# Minibinder design review: an Rrf2 family regulator

The target is a bacterial Rrf2 family transcriptional regulator.

Target sequence: MKLSTRSRYGARILVDLARHNDQGPIQIGEISKRQDISVKYLEQLIRPLKQANMVTSVRGPKGGHLLIKKPEDITLGQIVRLFEGQSELVECISKPEKCDMSDDCQVRLAWKDATRVLYEKLDTTTIADLMQDNDSEKSKPRSQIHKQP

Starting binder sequence: PSAAEILEYLSEAQDELDEYLNAMGEAKEKGDEAAYREARDNYIATAQEAYRLMSPEAREQWMQEKREDFLAVLDFSEEEADAMLAEIENVN

The two are predicted to dock like this:
Amino acid sequence: MKLSTRSRYGARILVDLARHNDQGPIQIGEISKRQDISVKYLEQLIRPLKQANMVTSVRGPKGGHLLIKKPEDITLGQIVRLFEGQSELVECISKPEKCDMSDDCQVRLAWKDATRVLYEKLDTTTIADLMQDNDSEKSKPRSQIHKQP
Amino acid sequence: PSAAEILEYLSEAQDELDEYLNAMGEAKEKGDEAAYREARDNYIATAQEAYRLMSPEAREQWMQEKREDFLAVLDFSEEEADAMLAEIENVN
């Protein structure tokens, strides 16, 4: 299973803010350039992040956006819930067996359990984890293993 | 094509449409008319195929969601958004 594009973009915004947090407020145009997401689209994606108190905005010419929550306290499950809603795995849209009668009860219960298991897994991956995965070992050069003709 | 194959295609199409939407927005911000036209053509082609595969009930709700994307992300007027929706309905 993969994250939707909007959930992926939201995660990339949060990783970007986390990586640049020490520089003060980050302008949306900087995020736009680094992440290849249009400014208008970023504005749409940032709104729910602000409403969830993950991001705050600072006004003025030196303003921008800041991460409020620590990266280790933000999970992919939270991001998916935010952009996809509580019923985001109601793949009933994709399963046209239209939830009818007793069959629907059993299918609905299986769906609900699968949703729970999915979120349990997503809740083990944090923004802090994603920052490390993107860094290709910035430790002092241990690049002897990269020698290949 | 099976129902599972159609649903997988629609899921992939949705992701592609979101990426083409972003590409159009970026092209407008840069004034890159060629990039805008390419992304728009790709968006329309993908949306037309997705539209054909949907039930009539799913089409109406889905088209309203795309309309909101055009208004918000592309800064379209209502007339521009409606014109683009009309292109999507009119499969070649």
């Amino acid at each position: 299973m993969k994250l939707s594009t909007r959930s992926r973009y939201g995660a990339r915004i949060l990783v970007d803010l986390a990586r640049h947090n020490d520089q003060g407020p980050i302008q949306i145009g900087e995020i736009s350039k680094r992440q290849d997401i249009s400014v208008k689209y970023l504005e749409q994606l940032i709104r729910p992040l602000k409403q969830a108190n993950m991001v705050t905005s600072v006004r003025g010419p030196k303003g921008g956006h800041l991460l409020i929550k620590k990266p280790e306290d933000i999970t992919l499950g939270q991001i998916v819930r935010l952009f996809e809603g509580q019923s985001e795995l109601v793949e009933c849209i994709s399963k046209p067996e239209k939830c009818d009668m007793s069959d629907d009860c059993q299918v609905r219960l299986a769906w609900k359990d699968a949703t729970r298991v999915l979120y349990e897994k997503l809740d083990t991956t944090t923004i802090a984890d994603l920052m490390q995965d993107n860094d290709s070992e910035k430790s002092k050069p241990r690049s002897q293993i990269h020698k290949q003709p | 094509p099976s129902a599972a194959e159609i649903l997988e295609y629609l899921s992939e199409a949705q992701d592609e449409l979101d990426e083409y939407l972003n590409a159009m927005g970026e092209a407008k911000e840069k004034g890159d008319e060629a990039a805008y036209r390419e992304a728009r053509d790709n968006y329309i082609a993908t949306a037309q195929e997705a539209y054909r595969l949907m039930s009539p009930e799913a089409r109406e709700q889905w088209m309203q969601e795309k309309r909101e994307d055009f208004l918000a992300v592309l800064d379209f007027s209502e007339e521009e958004a409606d014109a683009m929706l009309a292109e999507i309905e009119n499969v070649n």

Every structure and effect described here is computed rather than measured, and rests on how a structure prediction model rates the interface.

## Trial 1: E29L and V73Q

In the starting binder, E29 on helix 1 lies against target S38 and V39 and hydrogen bonds to the backbone of V39 and K40. V73 on helix 3 rests on target Y41. Together, E29L and V73Q are predicted to be strongly deleterious, and the starting design remains the parent sequence. No reliable binding pose emerges. Leucine cannot make side-chain hydrogen bonds and glutamine makes a nonpolar contact polar, so either could be responsible.

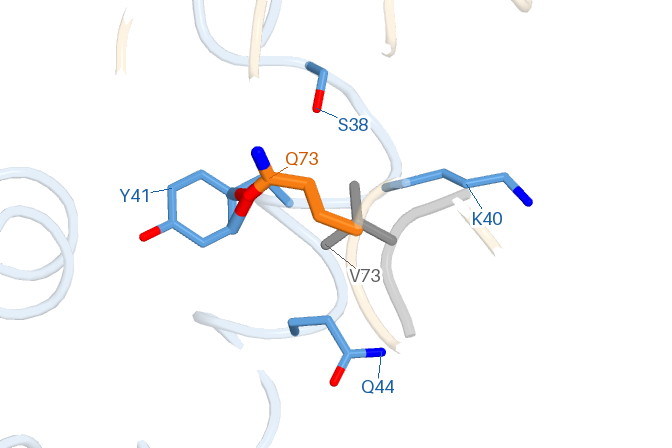
V73Q near target S38, K40, Y41 and Q44, with the old side chain gray, the new one orange and target residues blue. Here and below, any dashes link polar atoms that lie close in one sampled model; only those that persist from model to model count as bonds in the text.

## Trial 2: V73E

V73E changes only the valine touching target Y41. The modelled interface deteriorates sharply, and the substitution is dropped. The binder can no longer be placed with confidence, probably because a carboxylate is a poor replacement for a compact hydrophobic group against this aromatic ring.

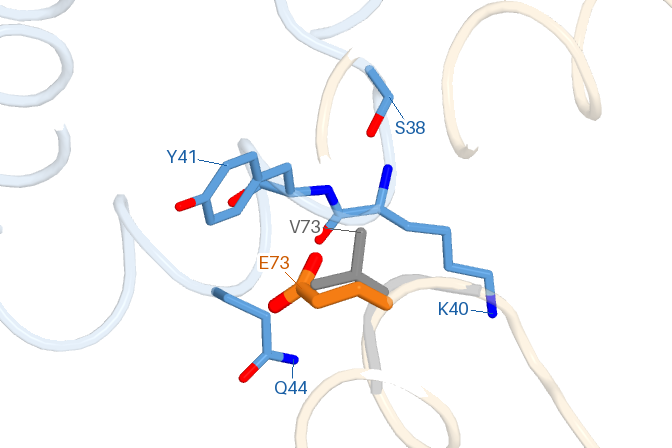
V73E, overlaid on the parent's pose, with target S38, K40, Y41 and Q44.

## Trial 3: A72E and D75Q

Binder A72 on helix 3 touches target Q44, while the loop residue D75 only grazes target K40. The combination of A72E and D75Q is predicted to be beneficial and becomes the parent sequence. E72 hydrogen bonds to Q44 and forms a salt bridge with target R47, and Q75 settles against K40. The new charge pair is a plausible source of the gain, although neither substitution is tested alone.

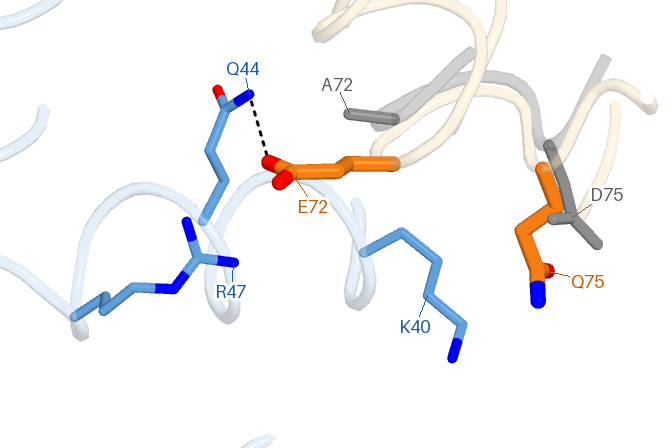
A72E and D75Q with target K40, Q44 and R47.

## Trial 4: D69S

D69S removes a helix 3 carboxylate that pairs with target R6 and hydrogen bonds to target Q44. The predicted effect is severely deleterious, so D69 stays. The model finds no dependable pose. Serine is short and uncharged, and presumably cannot hold the arginine as aspartate does.

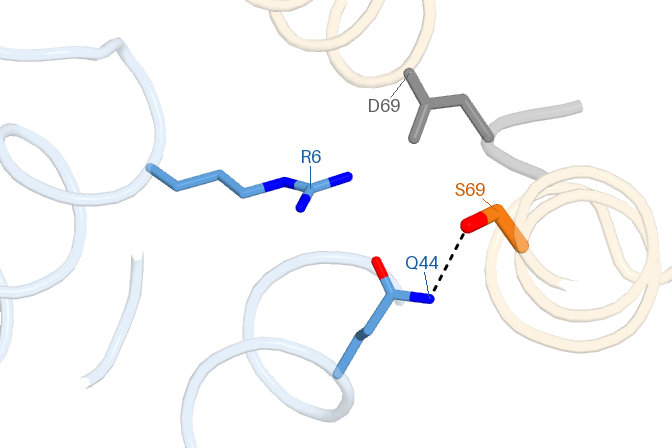
D69S with target R6 and Q44.

## Trial 5: D18S

On helix 1, D18 lies against target T5 and R6 and forms its own salt bridge to R6. With D18S the modelled interface deteriorates greatly, and the parent sequence is kept. The binder's placement is again uncertain. Read alongside trial 4, this suggests that R6 needs acidic partners from both helices.

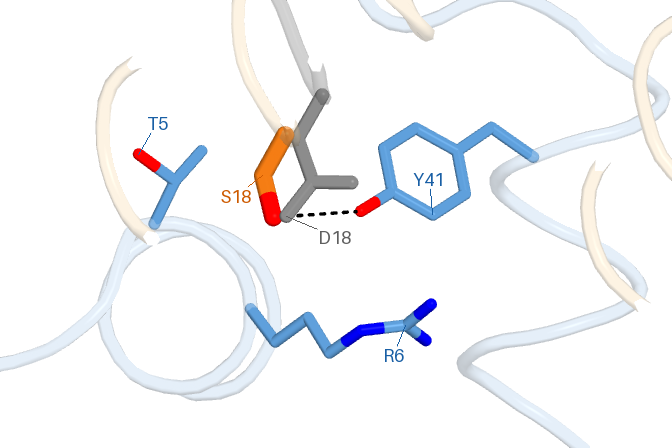
D18S with target T5, R6 and Y41.

## Trial 6: E26L

Binder E26 on helix 1 touches target D36 and S38, which puts its negative charge close to that of D36. E26L improves the modelled interface by a large margin and joins the parent sequence. L26 keeps both neighbours and also reaches target I37. The likely benefit is twofold: charge repulsion is relieved, and a hydrophobic side chain meets the isoleucine in this target loop.

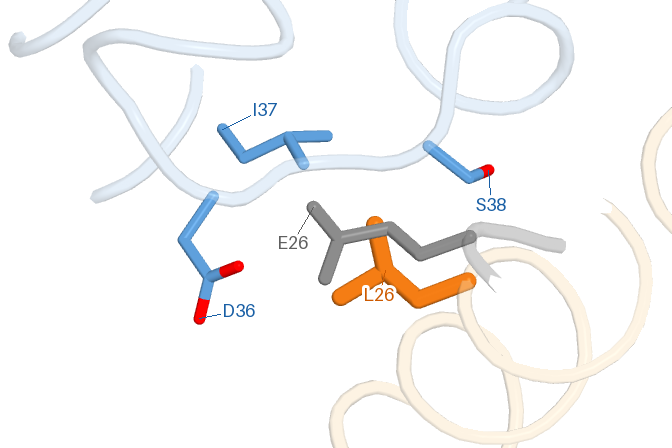
E26L with target D36, I37 and S38.

## Trial 7: E29Q

E29Q puts an amide in place of the acid that contacts target S38 and V39 and bonds to the V39 backbone. It is predicted to be neutral and is not carried forward. Q29 makes the same contacts, though binder E19 loses its packing against target T5. Charge appears dispensable here, since an amide can supply the same hydrogen bond.

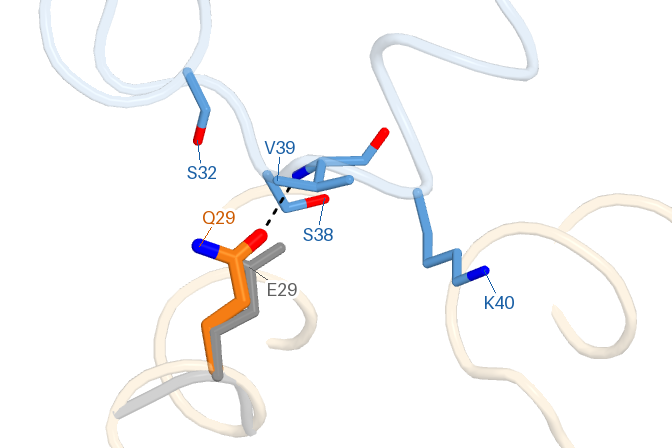
E29Q, with the parent overlaid on the new pose, beside target S32, S38, V39 and K40.

## Trial 8: N22Y

N22 on helix 1 nestles among target Y9, I37 and Y41 and hydrogen bonds to the backbone of target D36 and S38. N22Y is predicted to be highly deleterious, and asparagine is retained. The variant yields no trustworthy pose. Tyrosine is probably too large for the space and unable to reproduce the bonds of an amide, which both donates and accepts.

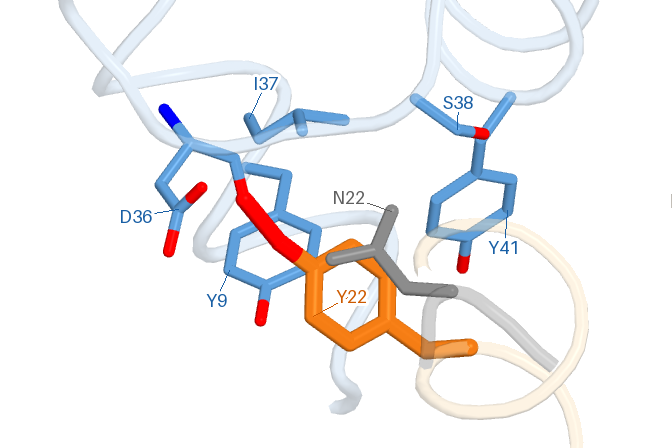
N22Y with target Y9, D36, I37, S38 and Y41.

## Trial 9: D15Y and L26S

D15 on helix 1 touches target S4 and hydrogen bonds to target T5 through its own backbone and to the T5 backbone through its side chain. Binder L26 covers target D36, I37 and S38. Under D15Y and L26S the modelled interface deteriorates markedly, and neither is kept.

Y15 lies against target K2 and R8, keeping its backbone bond to T5 but losing the side-chain one. S26 trades the leucine's packing for a bond to the S38 backbone. Elsewhere, binder E12 pairs with target K2, binder E19 bonds to target Y9, and binder E29 bonds to the target K40 backbone. These additions apparently fail to offset the losses, which cannot be apportioned between the two sites.

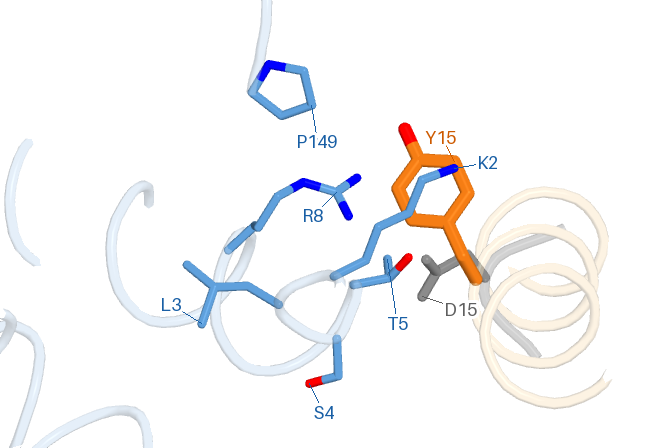
D15Y with target K2, L3, S4, T5, R8 and P149.

## Trial 10: D15E

D15E lengthens the acid beside target S4 and T5 by one methylene. The prediction is deleterious, leaving the parent sequence unchanged. E15 retains the bond made by its own backbone but loses the S4 contact and the bond to the T5 backbone. Because charge is conserved, aspartate's shorter reach seems to matter.

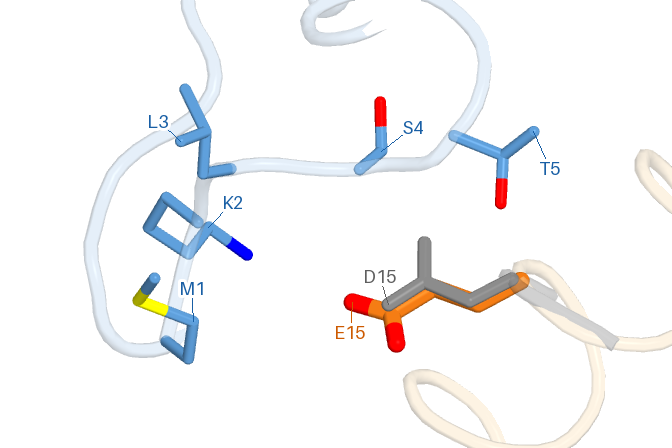
D15E with target M1, K2, L3, S4 and T5.

## Trial 11: E19W and E72Y

E19 on helix 1 touches and hydrogen bonds to target T5 and forms a salt bridge with target R8. Binder E72 engages target Q44 and R47. Introducing E19W and E72Y causes a large deterioration in the modelled interface, and both are set aside. W19 merely brushes target T5 and Y9, Y72 only rests against Q44, and binder D69 loses its bond to Q44. Removing the partners of both arginines is a likely cause, though each substitution's share is unknown.

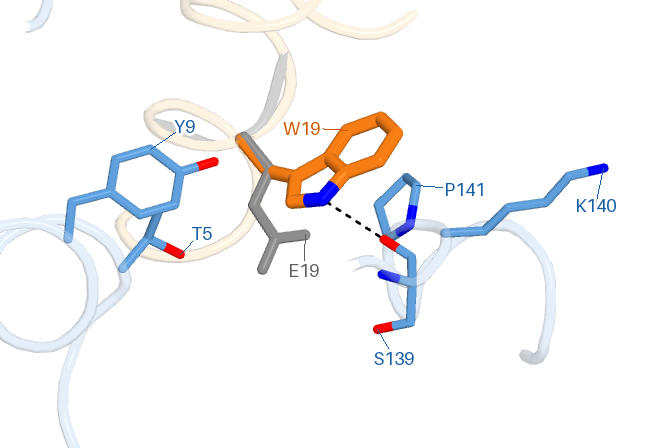
E19W, with the parent overlaid on the new pose, beside target T5, Y9, S139, K140 and P141.

## Trial 12: D15W

D15W replaces the aspartate at target S4 and T5 with an indole ring. This is predicted to be strongly deleterious, so D15 remains. W15 contacts only target K2, while binder E19 gains a bond to target Y9 and stops packing against T5. The ring's contact seems a poor exchange for the hydrogen bonds to T5.

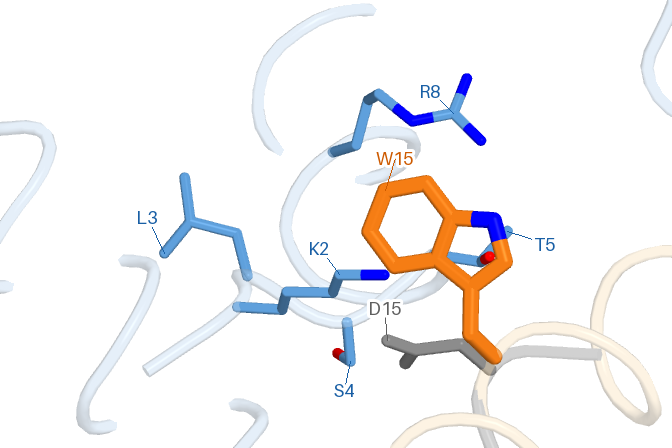
D15W with target K2, L3, S4, T5 and R8.

## Trial 13: D15W and L26G

Here D15W, at the contact with target S4 and T5, is paired with L26G, at the contact with target D36, I37 and S38. Relative to the parent sequence, the modelled interface deteriorates substantially, and the pair is discarded. W15 leans on target K2 and R8 and keeps its backbone bond to T5, while G26 hardly reaches S38. Binder E12 gains packing and a salt bridge with K2, and binder E29 bonds to the target K40 backbone. D15W alone already carries a large penalty, so the cost of glycine is unresolved.

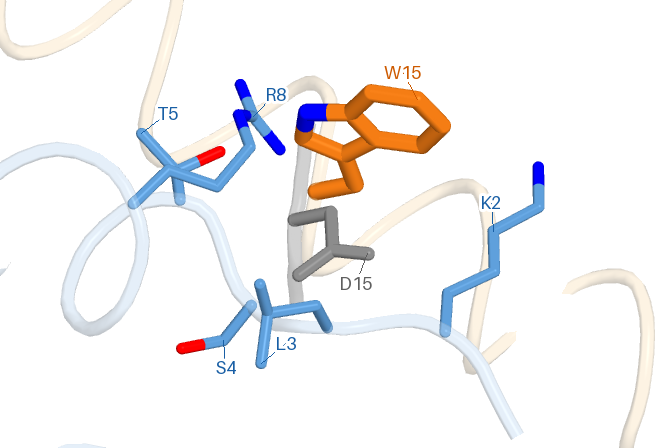
D15W in the paired variant, with target K2, L3, S4, T5 and R8.

## Trial 14: N22F and D69T

N22F replaces the amide bonded to the backbone of target D36 and S38, and D69T replaces the acid that engages target R6 and Q44. A heavily deleterious effect is predicted, and the parent sequence stands. There is no credible pose to inspect. Either substitution might suffice, since each removes chemistry that trial 4 or trial 8 suggests is important.

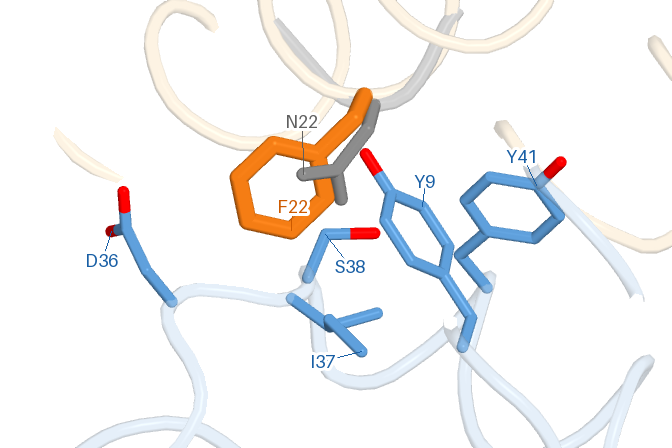
N22F, overlaid on the parent's pose, with target Y9, D36, I37, S38 and Y41.

## Trial 15: L7R and E72F

L7 on helix 1 has no consistent target contact, whereas binder E72 bonds to target Q44 and pairs with target R47. With L7R and E72F the modelled interface deteriorates, and neither is adopted. R7 forms a salt bridge with target E91, and F72 lies against target E43, Q44 and R47. Losing the polar bonds of E72 may outweigh these contacts, but L7R could also contribute.

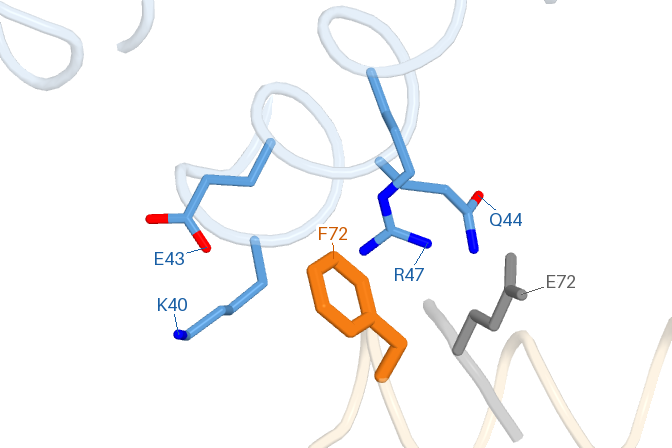
E72F with target K40, E43, Q44 and R47.

## Trial 16: A3I

A3I enlarges a residue near the start of helix 1 that makes no persistent contact with the target. The predicted effect is neutral, and alanine is kept. I3 likewise finds no stable partner, which probably explains why little changes.

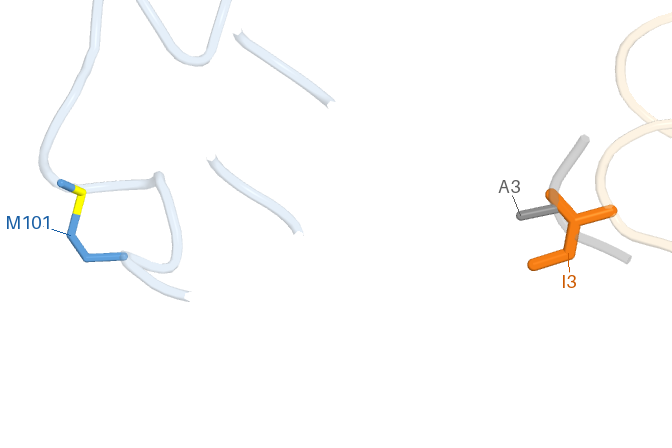
A3I with target M101.

## The best design and what the predictions favor

The best design is the parent sequence from trial 6, carrying E26L, A72E and D75Q. Its interface is confidently predicted and greatly improved over the start.

Final binder sequence: PSAAEILEYLSEAQDELDEYLNAMGLAKEKGDEAAYREARDNYIATAQEAYRLMSPEAREQWMQEKREDFLEVLQFSEEEADAMLAEIENVN

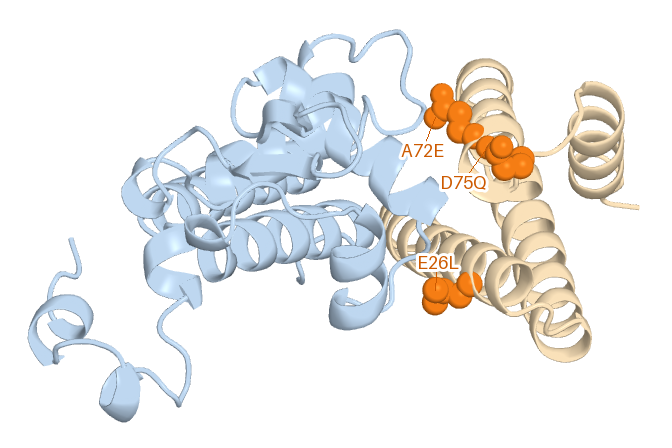
The final complex, with the target pale blue, the binder pale orange and the side chains changed by E26L, A72E and D75Q as orange spheres.

The predictions favor acidic binder residues facing the target's arginines: D18 and D69 at R6, E19 at R8, and E72 at R47. The evidence is firmest for D18 and D69, since positions 19 and 72 change only alongside other sites. Short polar side chains are favored at two backbone contacts, with aspartate at 15 bonding to target T5 and asparagine at 22 bonding to target D36 and S38.

Nonpolar side chains suit binder position 26, where leucine meets target D36, I37 and S38, and position 73, where valine joins binder L21 against target Y41. Position 29 accepts glutamate or glutamine to bond to the target V39 backbone, and binder Q75 adds a contact with target K40.

The predictions argue against acids at 26 or 73, aromatic rings at 15 or 22, a longer acid at 15, and the loss of either partner of target R6. Variants that exchange the glutamate at 19 or 72 for a ring also fare worse, so new contacts should be sought with the existing salt bridges and hydrogen bonds intact.